# Substitutions in a minibinder against an Acidobacteriota STAS domain

The binder covered a surface of a STAS domain-containing protein from Acidobacteriota where a loop runs beside helices bearing aromatic, aliphatic and charged side chains. All structures and effects described here are model-based predictions, and none was tested experimentally.

Target sequence: MLTIGKRFEEAGAVTLSLAGKFSGGCIGELRRAIDAARRKHQQVVIDLGEVTLIDRPCLQFLADQIRRDIKLVNCPEYIQPWICRESSG

Starting binder (88 residues): SSEEEEEDELFELLFNIQEIVANSPEAKKALIKAVKSAGSPEKYMEYLEDFLEILKENGINPEEVAENPELFFEIMEKVLERQAKKKQ

Binder helix 1 lay across target residues L53 to R56 and W82, helix 2 met target E77 and Y78, and helix 3 reached target P81 and R85. Each mutant carried substitutions in the binder and was compared with the parent, the best design at that point.

## 1. F11Y/F15V/P41S/Y44F

F11 packed against target D55, R56, L59 and W82, F15 against L53 and D55, and P41 against P81. Y44 touched target Y78 and P81 and hydrogen-bonded to the Y78 backbone. The combination was a predicted gain for binding and became the parent.

Y11 kept most of the ring's packing and added a hydrogen bond to target E86. V15 retained only D55, while S41 and F44 touched P81. The new bond may have helped, but no substitution was isolated.

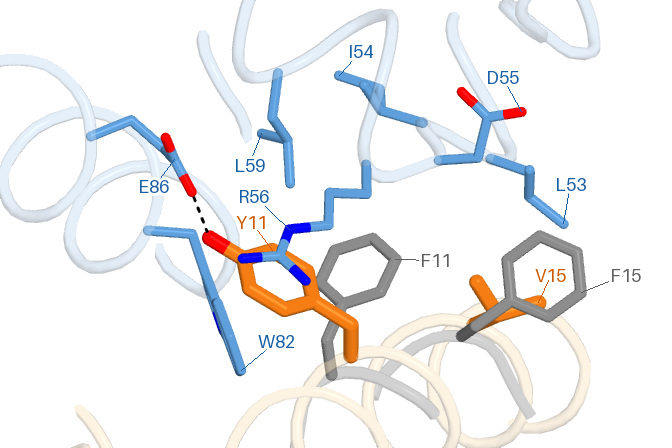
F11Y and F15V with target L53, D55, R56, W82 and E86, showing old side chains in gray, new ones in orange and target residues in blue. Dashes in these pictures mark polar contacts in a single prediction; the text follows the consensus of the predictions, so the two can differ.

## 2. E7L/Y11L

E7 formed salt bridges with target R56 and R85, and Y11 hydrogen-bonded to E86. Applied to the parent, E7L/Y11L was predicted to be strongly detrimental to binding.

L7 merely packed against target R85, and L11 lost L59 and E86. Leucine can neither pair with a charge nor donate a side-chain hydrogen bond, which probably explains the loss.

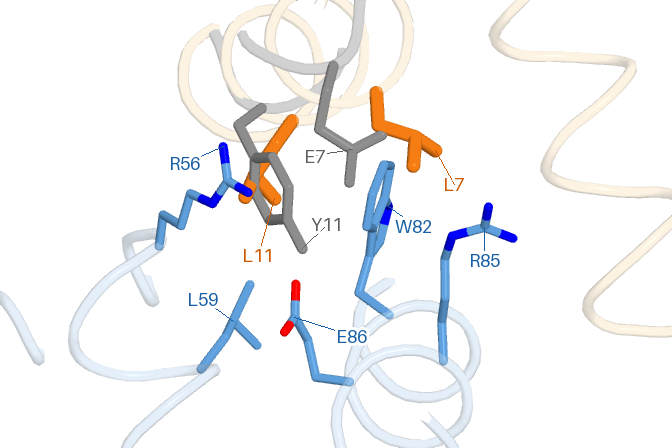
E7L and Y11L with target R56, L59, W82, R85 and E86.

## 3. Y11D/A22M/V35A/L48D

Y11 and L48 packed on target W82, V35 touched E77 and Y78, and A22 grazed T52. With these substitutions introduced, predicted affinity fell sharply.

No reliable binding mode emerged. Two carboxylates beside the target tryptophan would be costly to bury, a plausible cause.

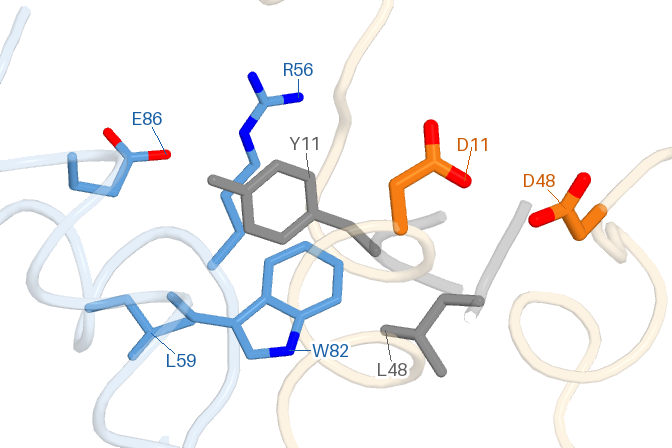
Y11D and L48D, overlaid on the parent's pose, with target R56, L59, W82 and E86.

## 4. E7I/L31I

E7 paired with target R56 and R85, while L31 rested on Y78. E7I/L31I was a computed loss for binding.

I7 scarcely reached either arginine. I31 stayed on target Y78, although binder K28 left it. The missing salt bridges were the likeliest cause, despite E7 having sat near the like-charged target E86.

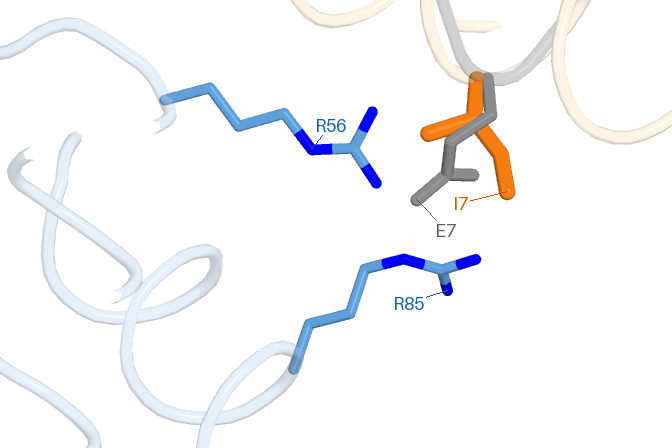
E7I with target R56 and R85.

## 5. Q18W/L31Y

Q18 packed on target L53 and I79 and hydrogen-bonded to the I54 backbone, and L31 touched Y78. The pair was predicted to be highly detrimental.

W18 spread across target L53, Y78, I79 and W82 but lost the backbone bond. Y31 remained on target Y78, from which binder K28 and V35 withdrew. The two large rings may have crowded the interface.

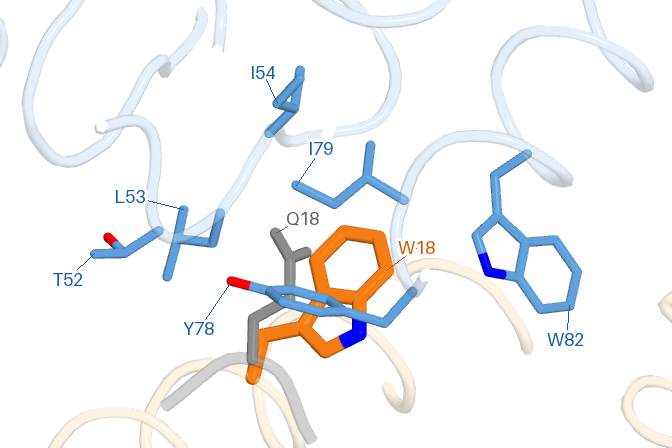
Q18W with target L53, I54, Y78, I79 and W82.

## 6. Q18H/S41N

Q18 bonded to the target I54 backbone, and S41 lay against P81. With Q18H/S41N introduced, modelled affinity dropped steeply.

The complex could not be modelled with confidence. Histidine may lack the reach and flexibility to reproduce the glutamine's bond, although N41 could also have contributed.

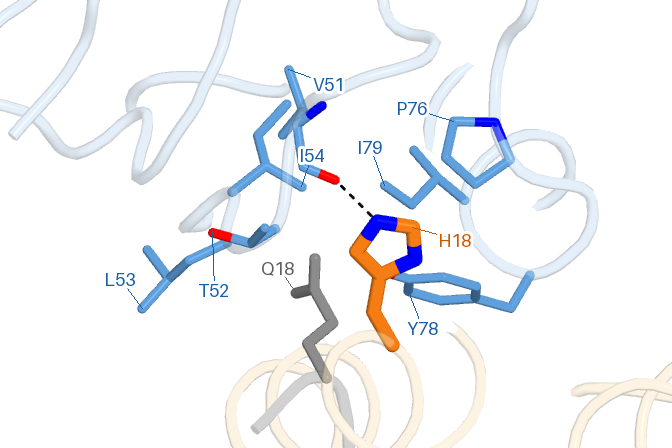
Q18H with target T52, L53, I54 and I79.

## 7. L10V/L14H/A22V/S41R

L14 packed on target I79 and W82, and S41 on P81, while L10 and A22 only brushed W82 and T52, respectively. This set was a predicted loss for binding.

H14 hydrogen-bonded to target W82 and the Y78 backbone, V22 packed on T52, R41 reached W82, and V10 remained marginal. However, the E7 bridge to target R85 and the Y11 bond to E86 disappeared. A polar ring in this hydrophobic spot may have shifted helix 1.

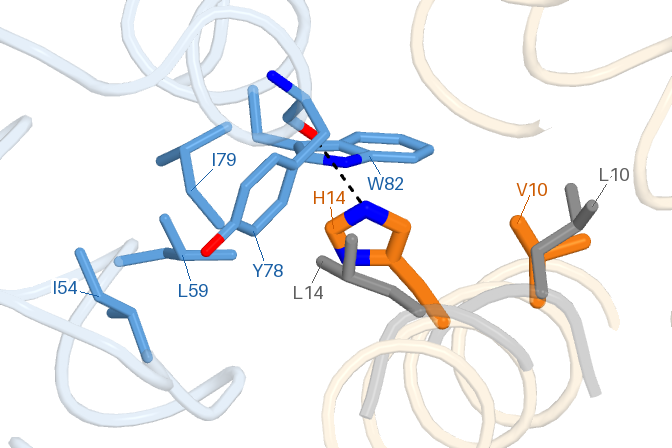
L14H and L10V with target Y78, I79 and W82.

## 8. V15I/Q18K

V15 touched target D55, and Q18 bonded to the I54 backbone. Applied to the parent, V15I/Q18K was predicted to impair binding severely.

No dependable pose was found. Lysine seemed the likelier cause, since it replaces an amide that can both donate and accept hydrogen bonds with a charged donor.

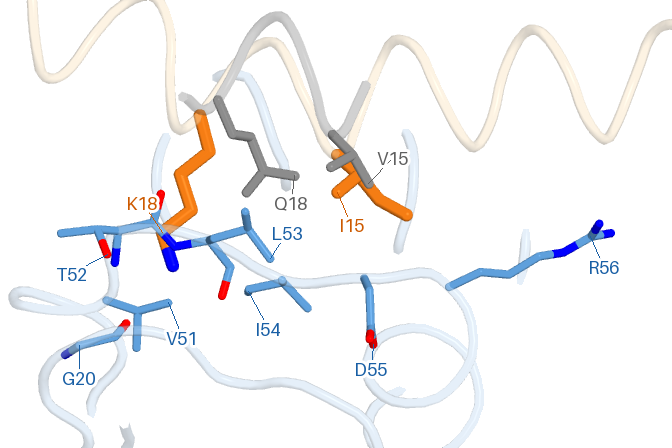
Q18K and V15I, overlaid on the parent's pose, with target L53, I54 and D55.

## 9. L31I/M45Y

L31 contacted target Y78, and M45 lay on W82 and R85. With both replaced, computed affinity fell markedly.

The new residues kept those partners, but binder V15, E19 and K28 lost their packing on target D55, L53 and Y78, respectively. A rigid ring in place of flexible methionine may have tilted the binder.

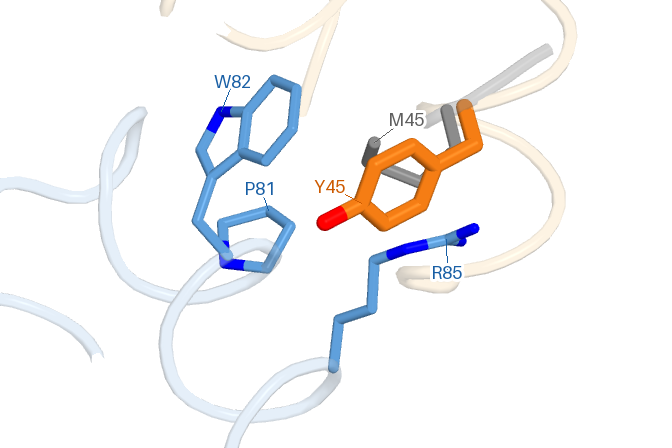
M45Y with target P81, W82 and R85.

## 10. K28H/L31V

Both K28 and L31 packed on target Y78. K28H/L31V was a modelled loss for binding.

Both replacements still touched that tyrosine, and binder Q18 joined them, so the contacts did not explain the result.

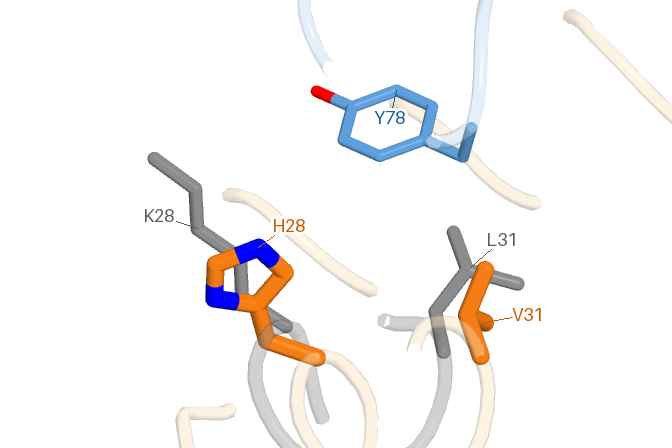
L31V and K28H with target Y78.

## 11. Y11H/V35A

Y11 packed on target R56, L59 and W82 and bonded to E86, while V35 touched E77 and Y78. This mutant was predicted to bind less well than the parent.

H11 hydrogen-bonded to target R56 and E86 but missed L59, A35 lost Y78, and binder E7 no longer bridged to R56. Polar bonding apparently did not make up for smaller side chains.

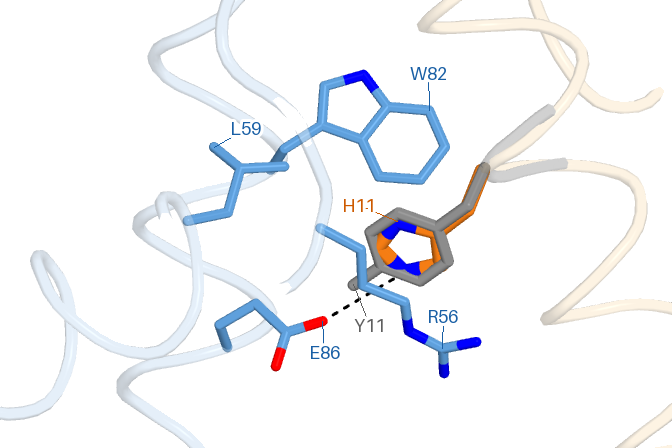
Y11H with target R56, L59, W82 and E86.

## 12. Y11S/L14D

Y11 and L14 both lay on target W82, with L14 also touching I79. With Y11S/L14D introduced, predicted affinity declined steeply.

The binder had no well-defined placement. Removing the ring and putting a charge next to it probably dismantled the hydrophobic center of the interface.

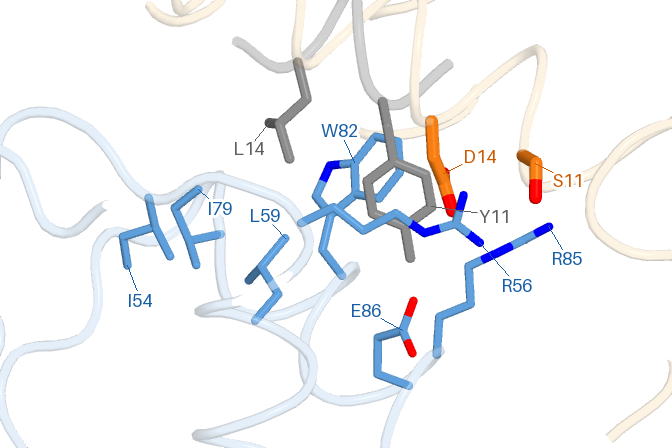
Y11S and L14D, overlaid on the parent's pose, with target L59, I79, W82 and E86.

## 13. A22Q/L31Y

A22 made only glancing contact with target T52, and L31 packed on Y78. A22Q/L31Y was a large predicted loss for binding.

Q22 packed on target T52 and hydrogen-bonded to Y78, while Y31 bonded to W82 and the Y78 backbone. Yet binder D8, Y11 and V15 lost target R56, L59 and D55, respectively. As in mutant 5, tyrosine at position 31 may have displaced its neighbors.

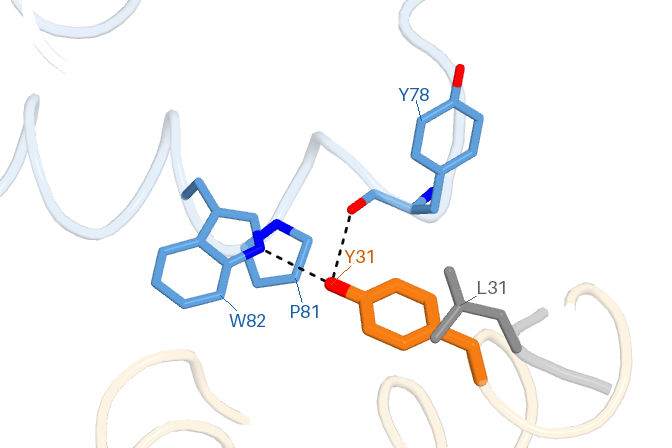
L31Y with target Y78, P81 and W82.

## 14. K36V/F44E

K36 hardly reached target E77, and F44 packed on P81. Applied to the parent, this pair was predicted to be very damaging to binding.

No credible complex was obtained. Glutamate would suit the nonpolar proline ring poorly and might also have been repelled by target E77.

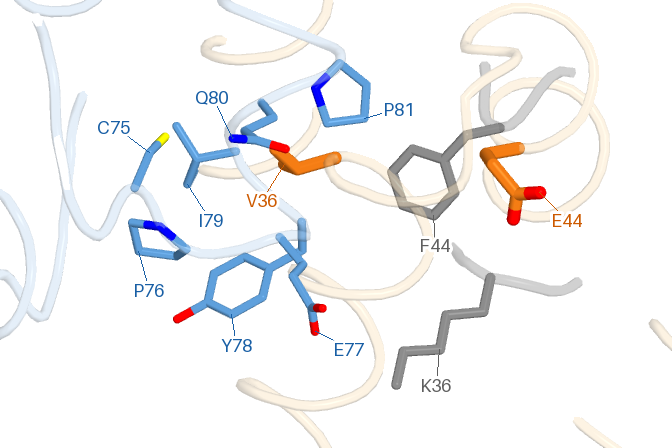
F44E and K36V, overlaid on the parent's pose, with target E77, Y78 and P81.

## 15. I20L/E77R

Neither binder I20, in helix 1, nor binder E77, in helix 5, had a persistent target contact. With I20L/E77R introduced, predicted affinity rose, and this mutant became the parent.

Neither new residue engaged the target, leaving the gain unexplained by contacts. An effect on the binder's fold or overall charge was possible.

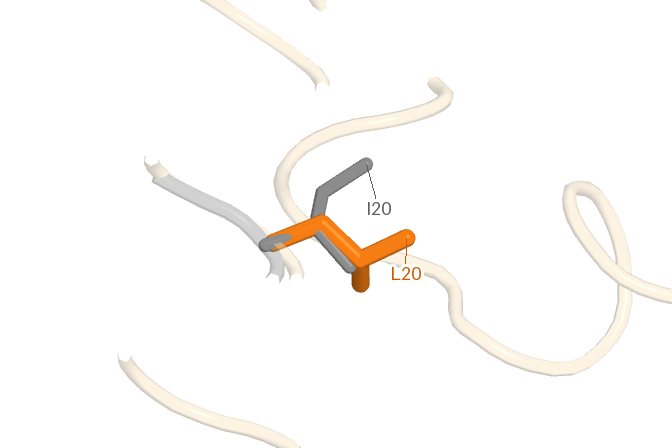
I20L, with no target residue near enough to be drawn.

## 16. V21I/L48M

V21 packed on target Y78, and L48 on W82. V21I/L48M was a large predicted gain for binding and was carried forward.

Both positions kept their partners. Binder Y11 gained packing on target R85 and E86, and S41 on C84, while Q18 left I79 and I32 loosened from E77. Slightly longer hydrophobic side chains may have seated the binder better around the two aromatic residues.

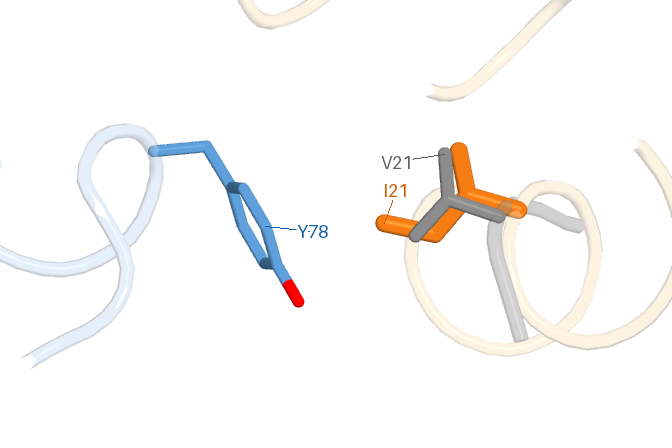
V21I with target Y78.

## 17. L31I/I32M/M45Q/M48K

L31 packed on target Y78, which I32 skimmed along with E77. M45 covered target P81, W82 and R85, and M48 touched W82. The combination was predicted to be strongly detrimental.

The binding mode became uncertain. Polar and charged groups replacing both methionines probably left target W82 without a suitable nonpolar partner.

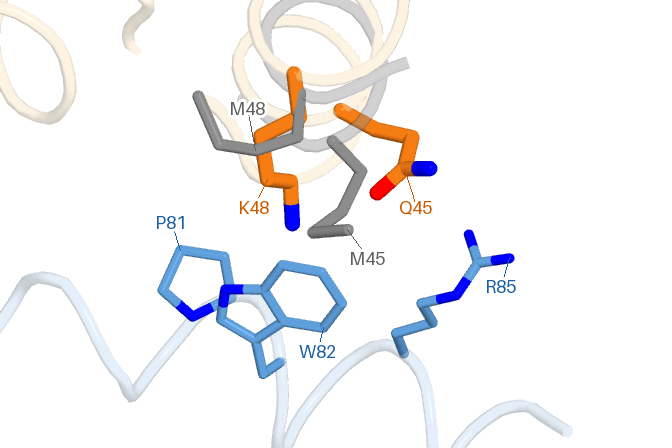
M45Q and M48K with target P81, W82 and R85.

## Final design and target preferences

Mutant 16 was the best overall, carrying F11Y/F15V/I20L/V21I/P41S/Y44F/L48M/E77R. It had a confidently modelled interface and was predicted to bind far better than the starting design.

Final binder: SSEEEEEDELYELLVNIQELIANSPEAKKALIKAVKSAGSSEKFMEYMEDFLEILKENGINPEEVAENPELFFEIMRKVLERQAKKKQ

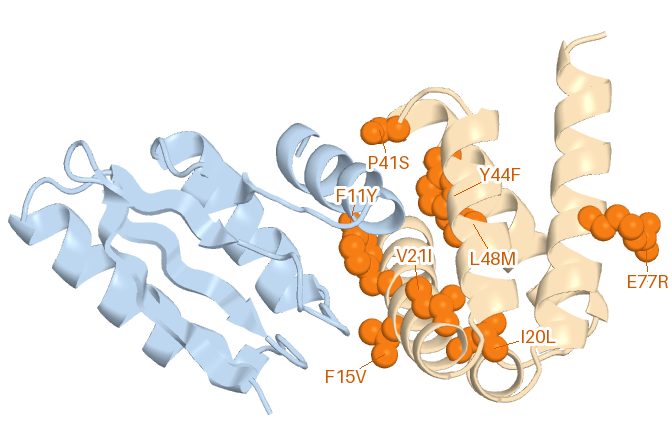
The final complex, with the target in pale blue, the binder in pale orange and side chains that differ from the start as orange spheres.

Because substitutions always came in groups, preferences at single positions remain inferences. The predictions favored hydrophobic cover for target W82 from binder L10, Y11, L14, M45 and M48, with the Y11 hydroxyl reaching target E86. Around target Y78 they favored aliphatic side chains, namely I21, L31 and V35, and against target P81 the ring of F44 beside a small S41. The favored polar anchors were binder Q18 on the target I54 backbone and the acidic E7, D8 and E49 facing target R56 and R85.

The predictions disfavored charges at binder positions 11, 14, 44 and 48, smaller side chains at 11, and nonpolar residues at 7. Every mutant that replaced Q18 or L31 also fared worse, and added hydrogen bonds did not rescue designs that lost established contacts along helix 1.